# Fitting a minibinder around a tryptophan and a loop

A tryptophan juts from a helix of the target, a Nif11-like leader peptide family natural product precursor from Candidatus Thiosymbion oneisti. The site runs from that ring past a histidine to a loop containing valine and proline. All structures and effects on binding described here were inferred by computation, and none was observed in an experiment.

The target sequence, possibly one domain of the protein: MSVKNALQFIVQLRADEELSKQLVFSDGVPELESLVRLGDKIGLSFTVEELRVAHKHDWGMRYISCSRSTPTSGS

The starting minibinder, 86 residues long: SENRLNLELLGAFQGAQDHIPRLVRLAEEASSSRDGRILHRFFREMRRMKRDPSVSEREMARRFISFFKRNPHAFPAFLRLARQLQ

Predicted complex (target, then binder):
């Protein structure tokens, strides 16, 4: 449903090792559909595209700048 | 765990893919070190792949993840470059 849900999911994956063990990978690359399914299972609905946006935001916050803000968008 | 590593590297790929030209320049400036030179070569390859319509984003992600798994010593060097992307 939202980028916020995808962000929260990423944060929970980082904090919860048992949750991260349920991920499915193909050739070492996480299957994005499996991430969406797992998120939905724990009450955090988002799309593949929202997950991509959330990953970019999470990584930028953690590694590039603590004060960097997410771009505001009309969509 | 291995899942956490793969997810971390995917996130790093997602964060880096919009900044590849800058990462090429930054790695070139750091190329007096072995890690800087390895990163420079790799990010030039990533730049070529991004311009190539036959190379998918998934294939680029696979190569990014594989590269840092084979060269774990280069990941801290990459992070130092990434902090300069502000």
């Amino acid at each position: 449903m939202s980028v916020k849900n995808a962000l929260q999911f990423i944060v929970q994956l980082r904090a919860d090792e048992e949750l991260s063990k349920q991920l499915v990978f193909s050739d070492g690359v996480p299957e994005l559909e499996s991430l969406v399914r797992l998120g939905d299972k724990i009450g955090l609905s988002f799309t593949v595209e929202e997950l991509r946006v959330a990953h970019k935001h999470d990584w930028g916050m953690r590694y590039i700048s603590c004060s960097r803000s997410t771009p505001t968008s009309g969509s | 765990s291995e899942n956490r590593l793969n997810l971390e590297l995917l996130g790093a790929f997602q964060g880096a893919q919009d900044h590849i030209p800058r990462l090429v320049r930054l790695a070139e400036e750091a190329s007096s070190s072995r890690d800087g030179r390895i990163l420079h070569r790799f990010f030039r390859e990533m730049r070529r792949m991004k311009r190539d319509p036959s190379v998918s984003e998934r294939e680029m992600a696979r190569r990014f993840i594989s590269f840092f798994k084979r060269n774990p010593h280069a990941f801290p060097a990459f992070l130092r470059l990434a902090r300069q992307l502000q």

The binder laid its first helix across the site, with helix 3 against the target's loop and helix 4 beside the tryptophan, W59. Each mutant was built on the best design so far, the current lead, and compared with it.

## Between the loop and the tryptophan

The first swap was L10F, in helix 1, where the leucine rested against the target's P30 and H55. The modelled interaction got much stronger, and this mutant became the current lead. The phenylalanine kept both neighbours and also reached V29 and L32. Its broad ring probably filled a largely hydrophobic pocket that leucine had only partly occupied.

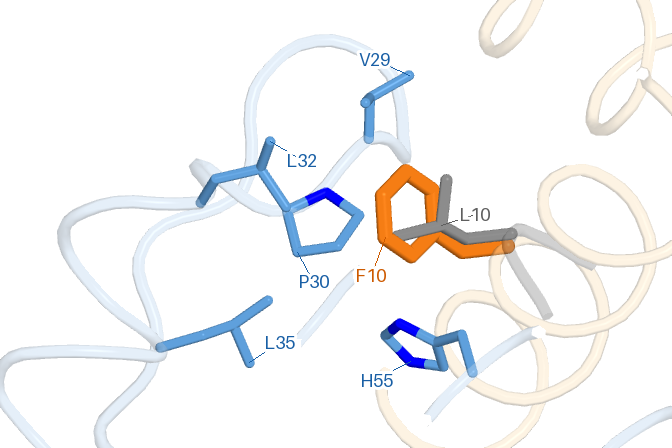
L10F among the target's V29, P30, L32, L35 and H55, with the old side chain in gray, the new one in orange and target residues in blue. Throughout, dashed lines are the polar contacts of just the one model drawn; a bond that most other predictions lack is treated as absent in the text.

In helix 4, A82V enlarged an alanine that sat on the target's W59. Predicted affinity was essentially unchanged, and the swap was dropped. Valine touched Y63 as well as W59, but the added contact apparently counted for little.

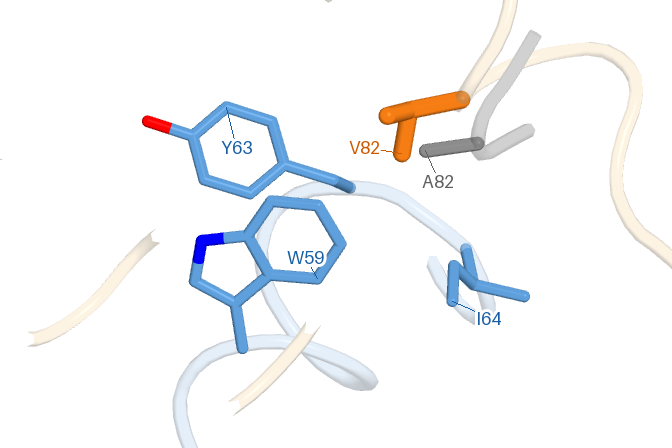
A82V beside the target's W59, Y63 and I64.

The next mutant paired F10S with R58S. F10 occupied the pocket, while R58, in helix 3, lay on the target's V29 and hydrogen-bonded to the loop backbone at S26 and V29. Together the swaps were predicted to be very harmful. S10 retained only P30, and S58 hardly reached V29. Emptying the pocket was a plausible cause, though this mutant alone could not separate the two losses.

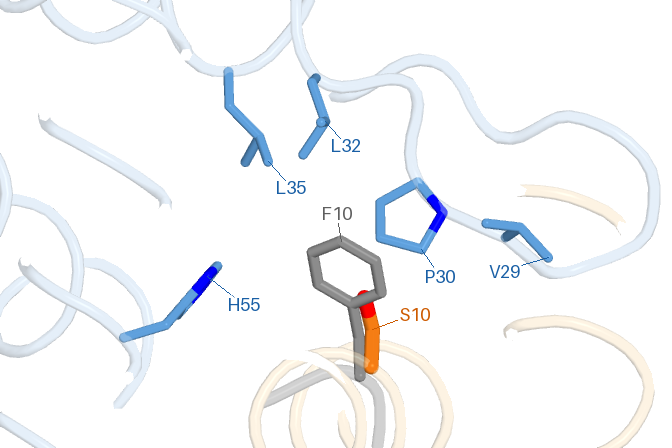
F10S with the target's V29, P30, L32, L35 and H55.

## Along helix 1 and across to helix 4

S1A changed the binder's first residue, whose backbone hydrogen-bonded to the target's E17. Predicted affinity was lower, so serine stayed. Alanine only grazed E17. Since the lost bond came from the backbone, serine may have helped by positioning the end of the chain.

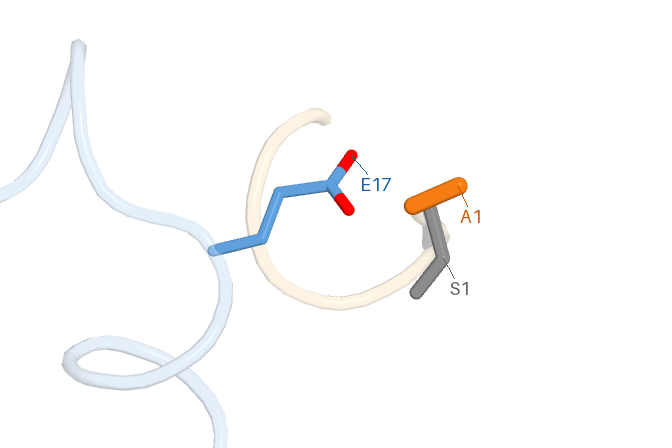
S1A next to the target's E17.

Further along, A16F replaced an alanine that scarcely met the target's W59. The modelled interaction got stronger, making this the current lead. Phenylalanine settled against the tryptophan, and a salt bridge between binder E8 and target R62, lost with L10F, returned. Covering more of W59's large nonpolar surface was the likelier benefit, as that bridge had also returned in mutants that brought no gain.

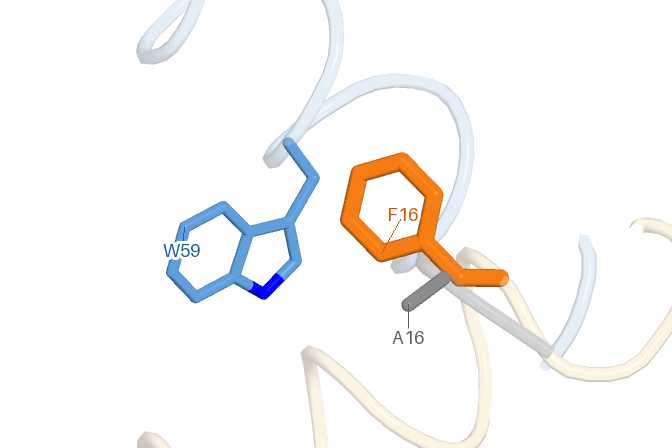
A16F beside the target's W59.

Q14Y put an aromatic ring in place of a glutamine lying against the target's H55. It was predicted to be harmless but no help, and was not kept. Tyrosine added contact with R52, while binder N6 and L7 lost touch with the target's F25 and nearby hydrogen bonds rearranged. The gains and losses may have cancelled.

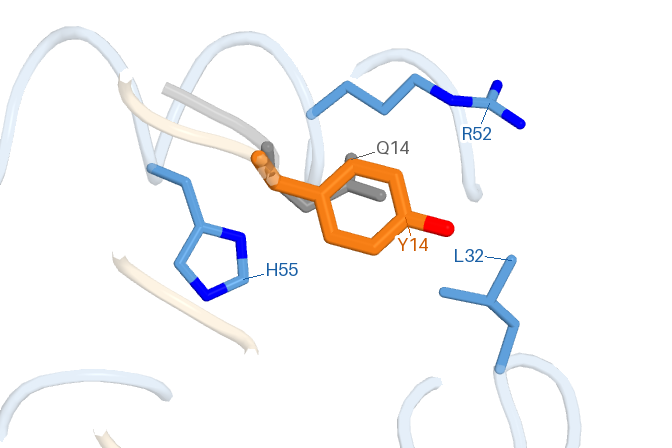
Q14Y near the target's L32, R52 and H55.

A82V was then tried with F16 present, in a model where the alanine just brushed the target's Y63. Again predicted affinity held level, and alanine remained. Valine leaned on W59, as did binder H19 and L85, suggesting that extra contact around this ring did not automatically pay.

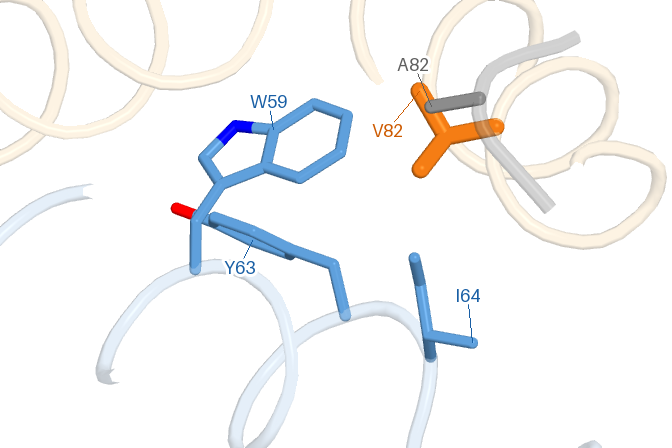
A82V with the target's W59, Y63 and I64.

R4L and A12N came together. R4 only skimmed the target from R14 to E17, and A12 rested on W59. Predicted affinity was higher, and both swaps passed into the current lead. Leucine lay against E17, while asparagine kept the W59 contact and added a hydrogen bond to it. Tryptophan's ring NH can donate such a bond, so a small polar partner made chemical sense, but either swap could have supplied the gain.

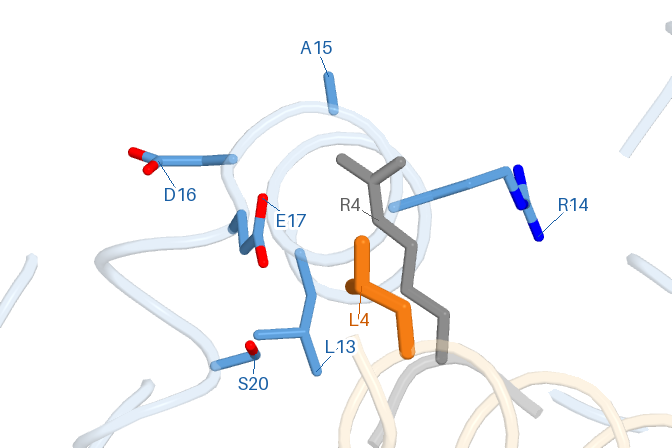
R4L alongside the target's L13, R14, A15, D16, E17 and S20.

## The polar edges of the site

Another pair combined Q14M and R58K. The glutamine touched the target's H55, and the arginine rested on V29 and bonded to the S26 backbone. The modelled interaction was about as strong as before, and neither swap was retained. Methionine reached R52 as well as H55, while lysine hydrogen-bonded to S26 and formed a salt bridge with E31. Water competes for exposed charges, which may have limited that bridge's value.

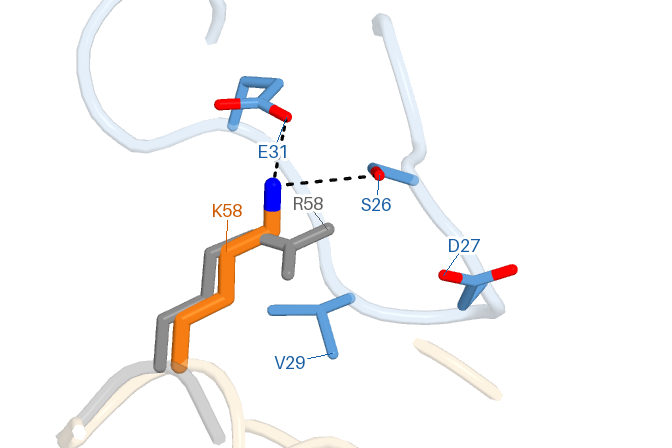
R58K by the target's S26, D27, V29 and E31.

L4K placed a positive charge where leucine met the target's acidic E17. The swap was expected neither to help nor to hurt, so leucine stayed. Lysine made only glancing contact with E17 and formed no salt bridge. Leucine's packing there therefore seemed dispensable, hinting that N12, or simply the removal of arginine, explained the earlier gain.

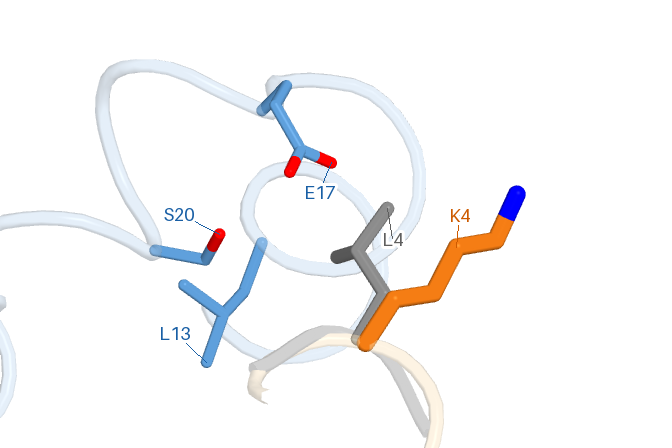
L4K near the target's L13, E17 and S20.

## The middle of helix 1 and the neighbouring loop

G15M gave a long side chain to a glycine that was barely in contact with the target's W59. Predicted affinity was far lower, and the mutant was discarded. Methionine did pack on W59, but binder S1 and L4 lost their packing on E17, and D18 lost its packing on K56. The added bulk probably disturbed the seating of helix 1, which glycine allowed to lie close.

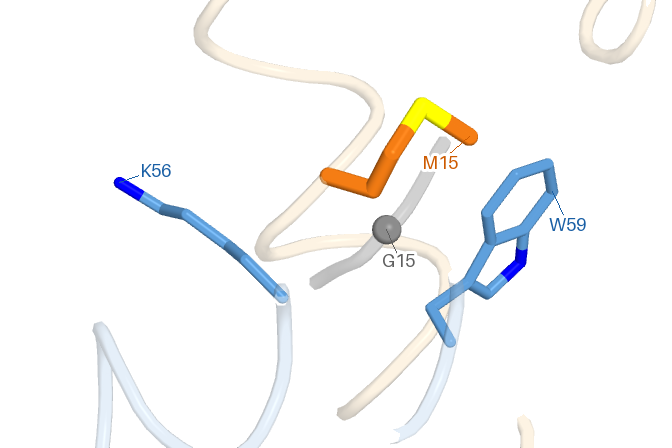
G15M beside the target's K56 and W59.

R58S now appeared alone, removing the arginine that bonded to the target's S26 backbone and covered V29. It was predicted to be harmless, though with no gain to carry forward. Serine gave up the hydrogen bond and nearly all the packing. Those contacts seemed expendable, pointing to F10S as the main problem in the earlier double mutant.

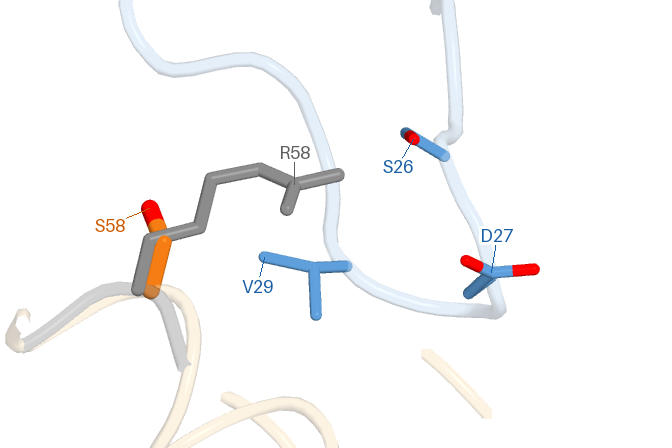
R58S with the target's S26, D27 and V29.

L7F enlarged a leucine nestled among the target's L13, L23, F25 and P30. Predicted affinity hardly moved, and leucine was kept. The ring held on to L13 and L23 but traded F25 and P30 for I10, L35 and H55, apparently exchanging one adequate fit for another.

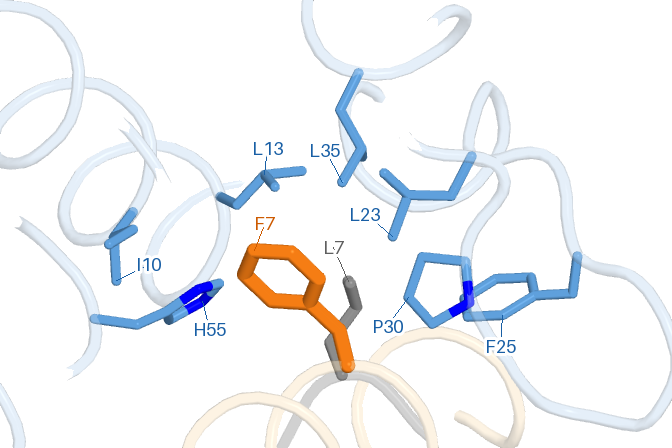
L7F among the target's I10, L13, L23, F25, P30, L35 and H55.

F16M altered a phenylalanine that, in the current lead's model, now only grazed the target's W59. The modelled interaction stayed much the same, so F16 remained. Methionine packed on the tryptophan, suggesting that a sizeable nonpolar group served here without needing to be aromatic. With F16's own contact so faint, however, packing did not fully explain its earlier advantage over alanine.

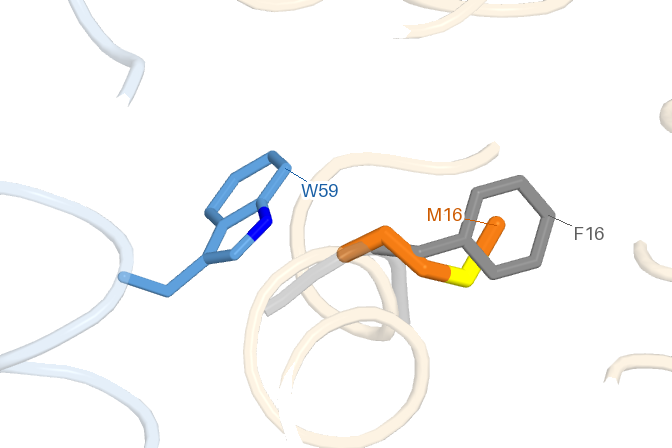
F16M next to the target's W59.

L4H was combined with F10V. The leucine lay on the target's E17, and the phenylalanine spanned V29, P30, L32 and H55. The modelled interaction got much weaker, and both swaps were rejected. Histidine kept E17 and bonded to the L13 backbone, whereas valine, like serine before it, reached only P30. An underfilled pocket was the likely cause, although L4H was never tested alone.

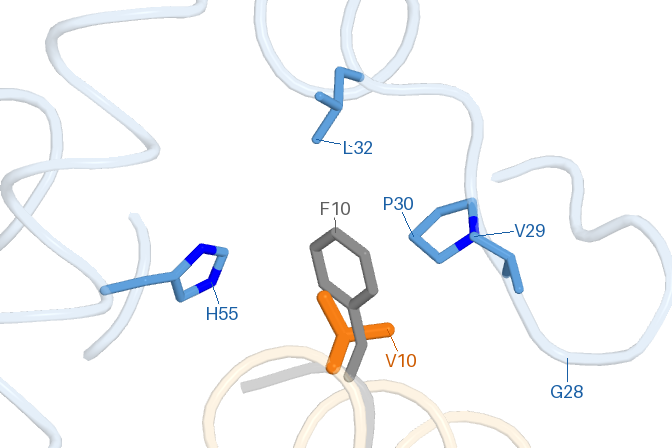
F10V with the target's G28, V29, P30, L32 and H55.

R58Q substituted a neutral amide for the arginine that contacted the target's S26 backbone and V29. Predicted affinity was about the same, and arginine stayed. Glutamine barely reached V29, reinforcing the impression that this position contributed little.

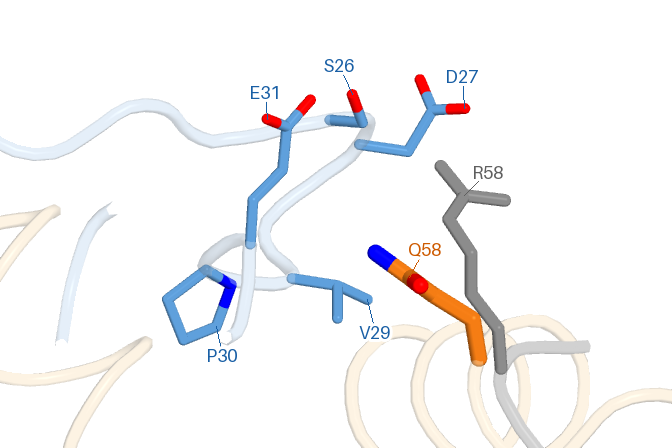
R58Q near the target's S26, D27, V29, P30 and E31.

## What this target wants from a binder

The best design carried R4L, L10F, A12N and A16F. Its predicted affinity was far higher than the starting design's, and its interface was modelled with confidence.

Its sequence: SENLLNLELFGNFQGFQDHIPRLVRLAEEASSSRDGRILHRFFREMRRMKRDPSVSEREMARRFISFFKRNPHAFPAFLRLARQLQ

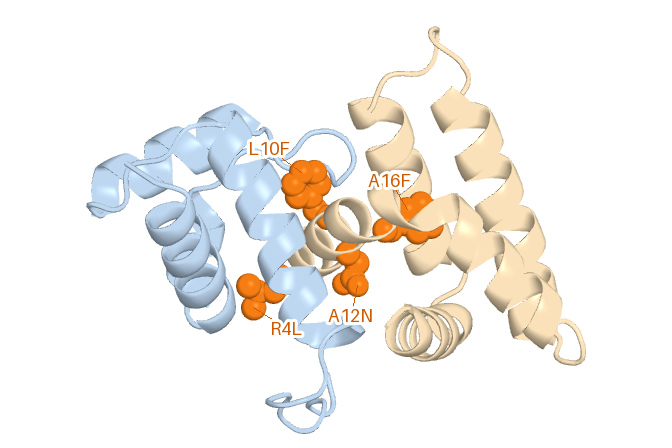
The final complex, with the target in pale blue, the binder in pale orange and the side chains that differ from the start as orange spheres.

Above all, the predictions favored a large aromatic side chain at binder position 10, filling the pocket formed by the target's V29, P30, L32 and H55. Around W59 they favored phenylalanine or methionine at 16, glycine at 15, and possibly a hydrogen-bonding asparagine at 12, which was only introduced together with R4L. Position 7 accepted either leucine or phenylalanine against the target's hydrophobic L13 and L23, and serine was preferred to alanine at position 1, beside E17.

Binder positions 4, 14, 58 and 82 tolerated alternatives, and new contacts at 14, 58 and 82 brought no predicted gain. The changes to avoid, according to the models, were shrinking the side chain at 10 and adding bulk at 15.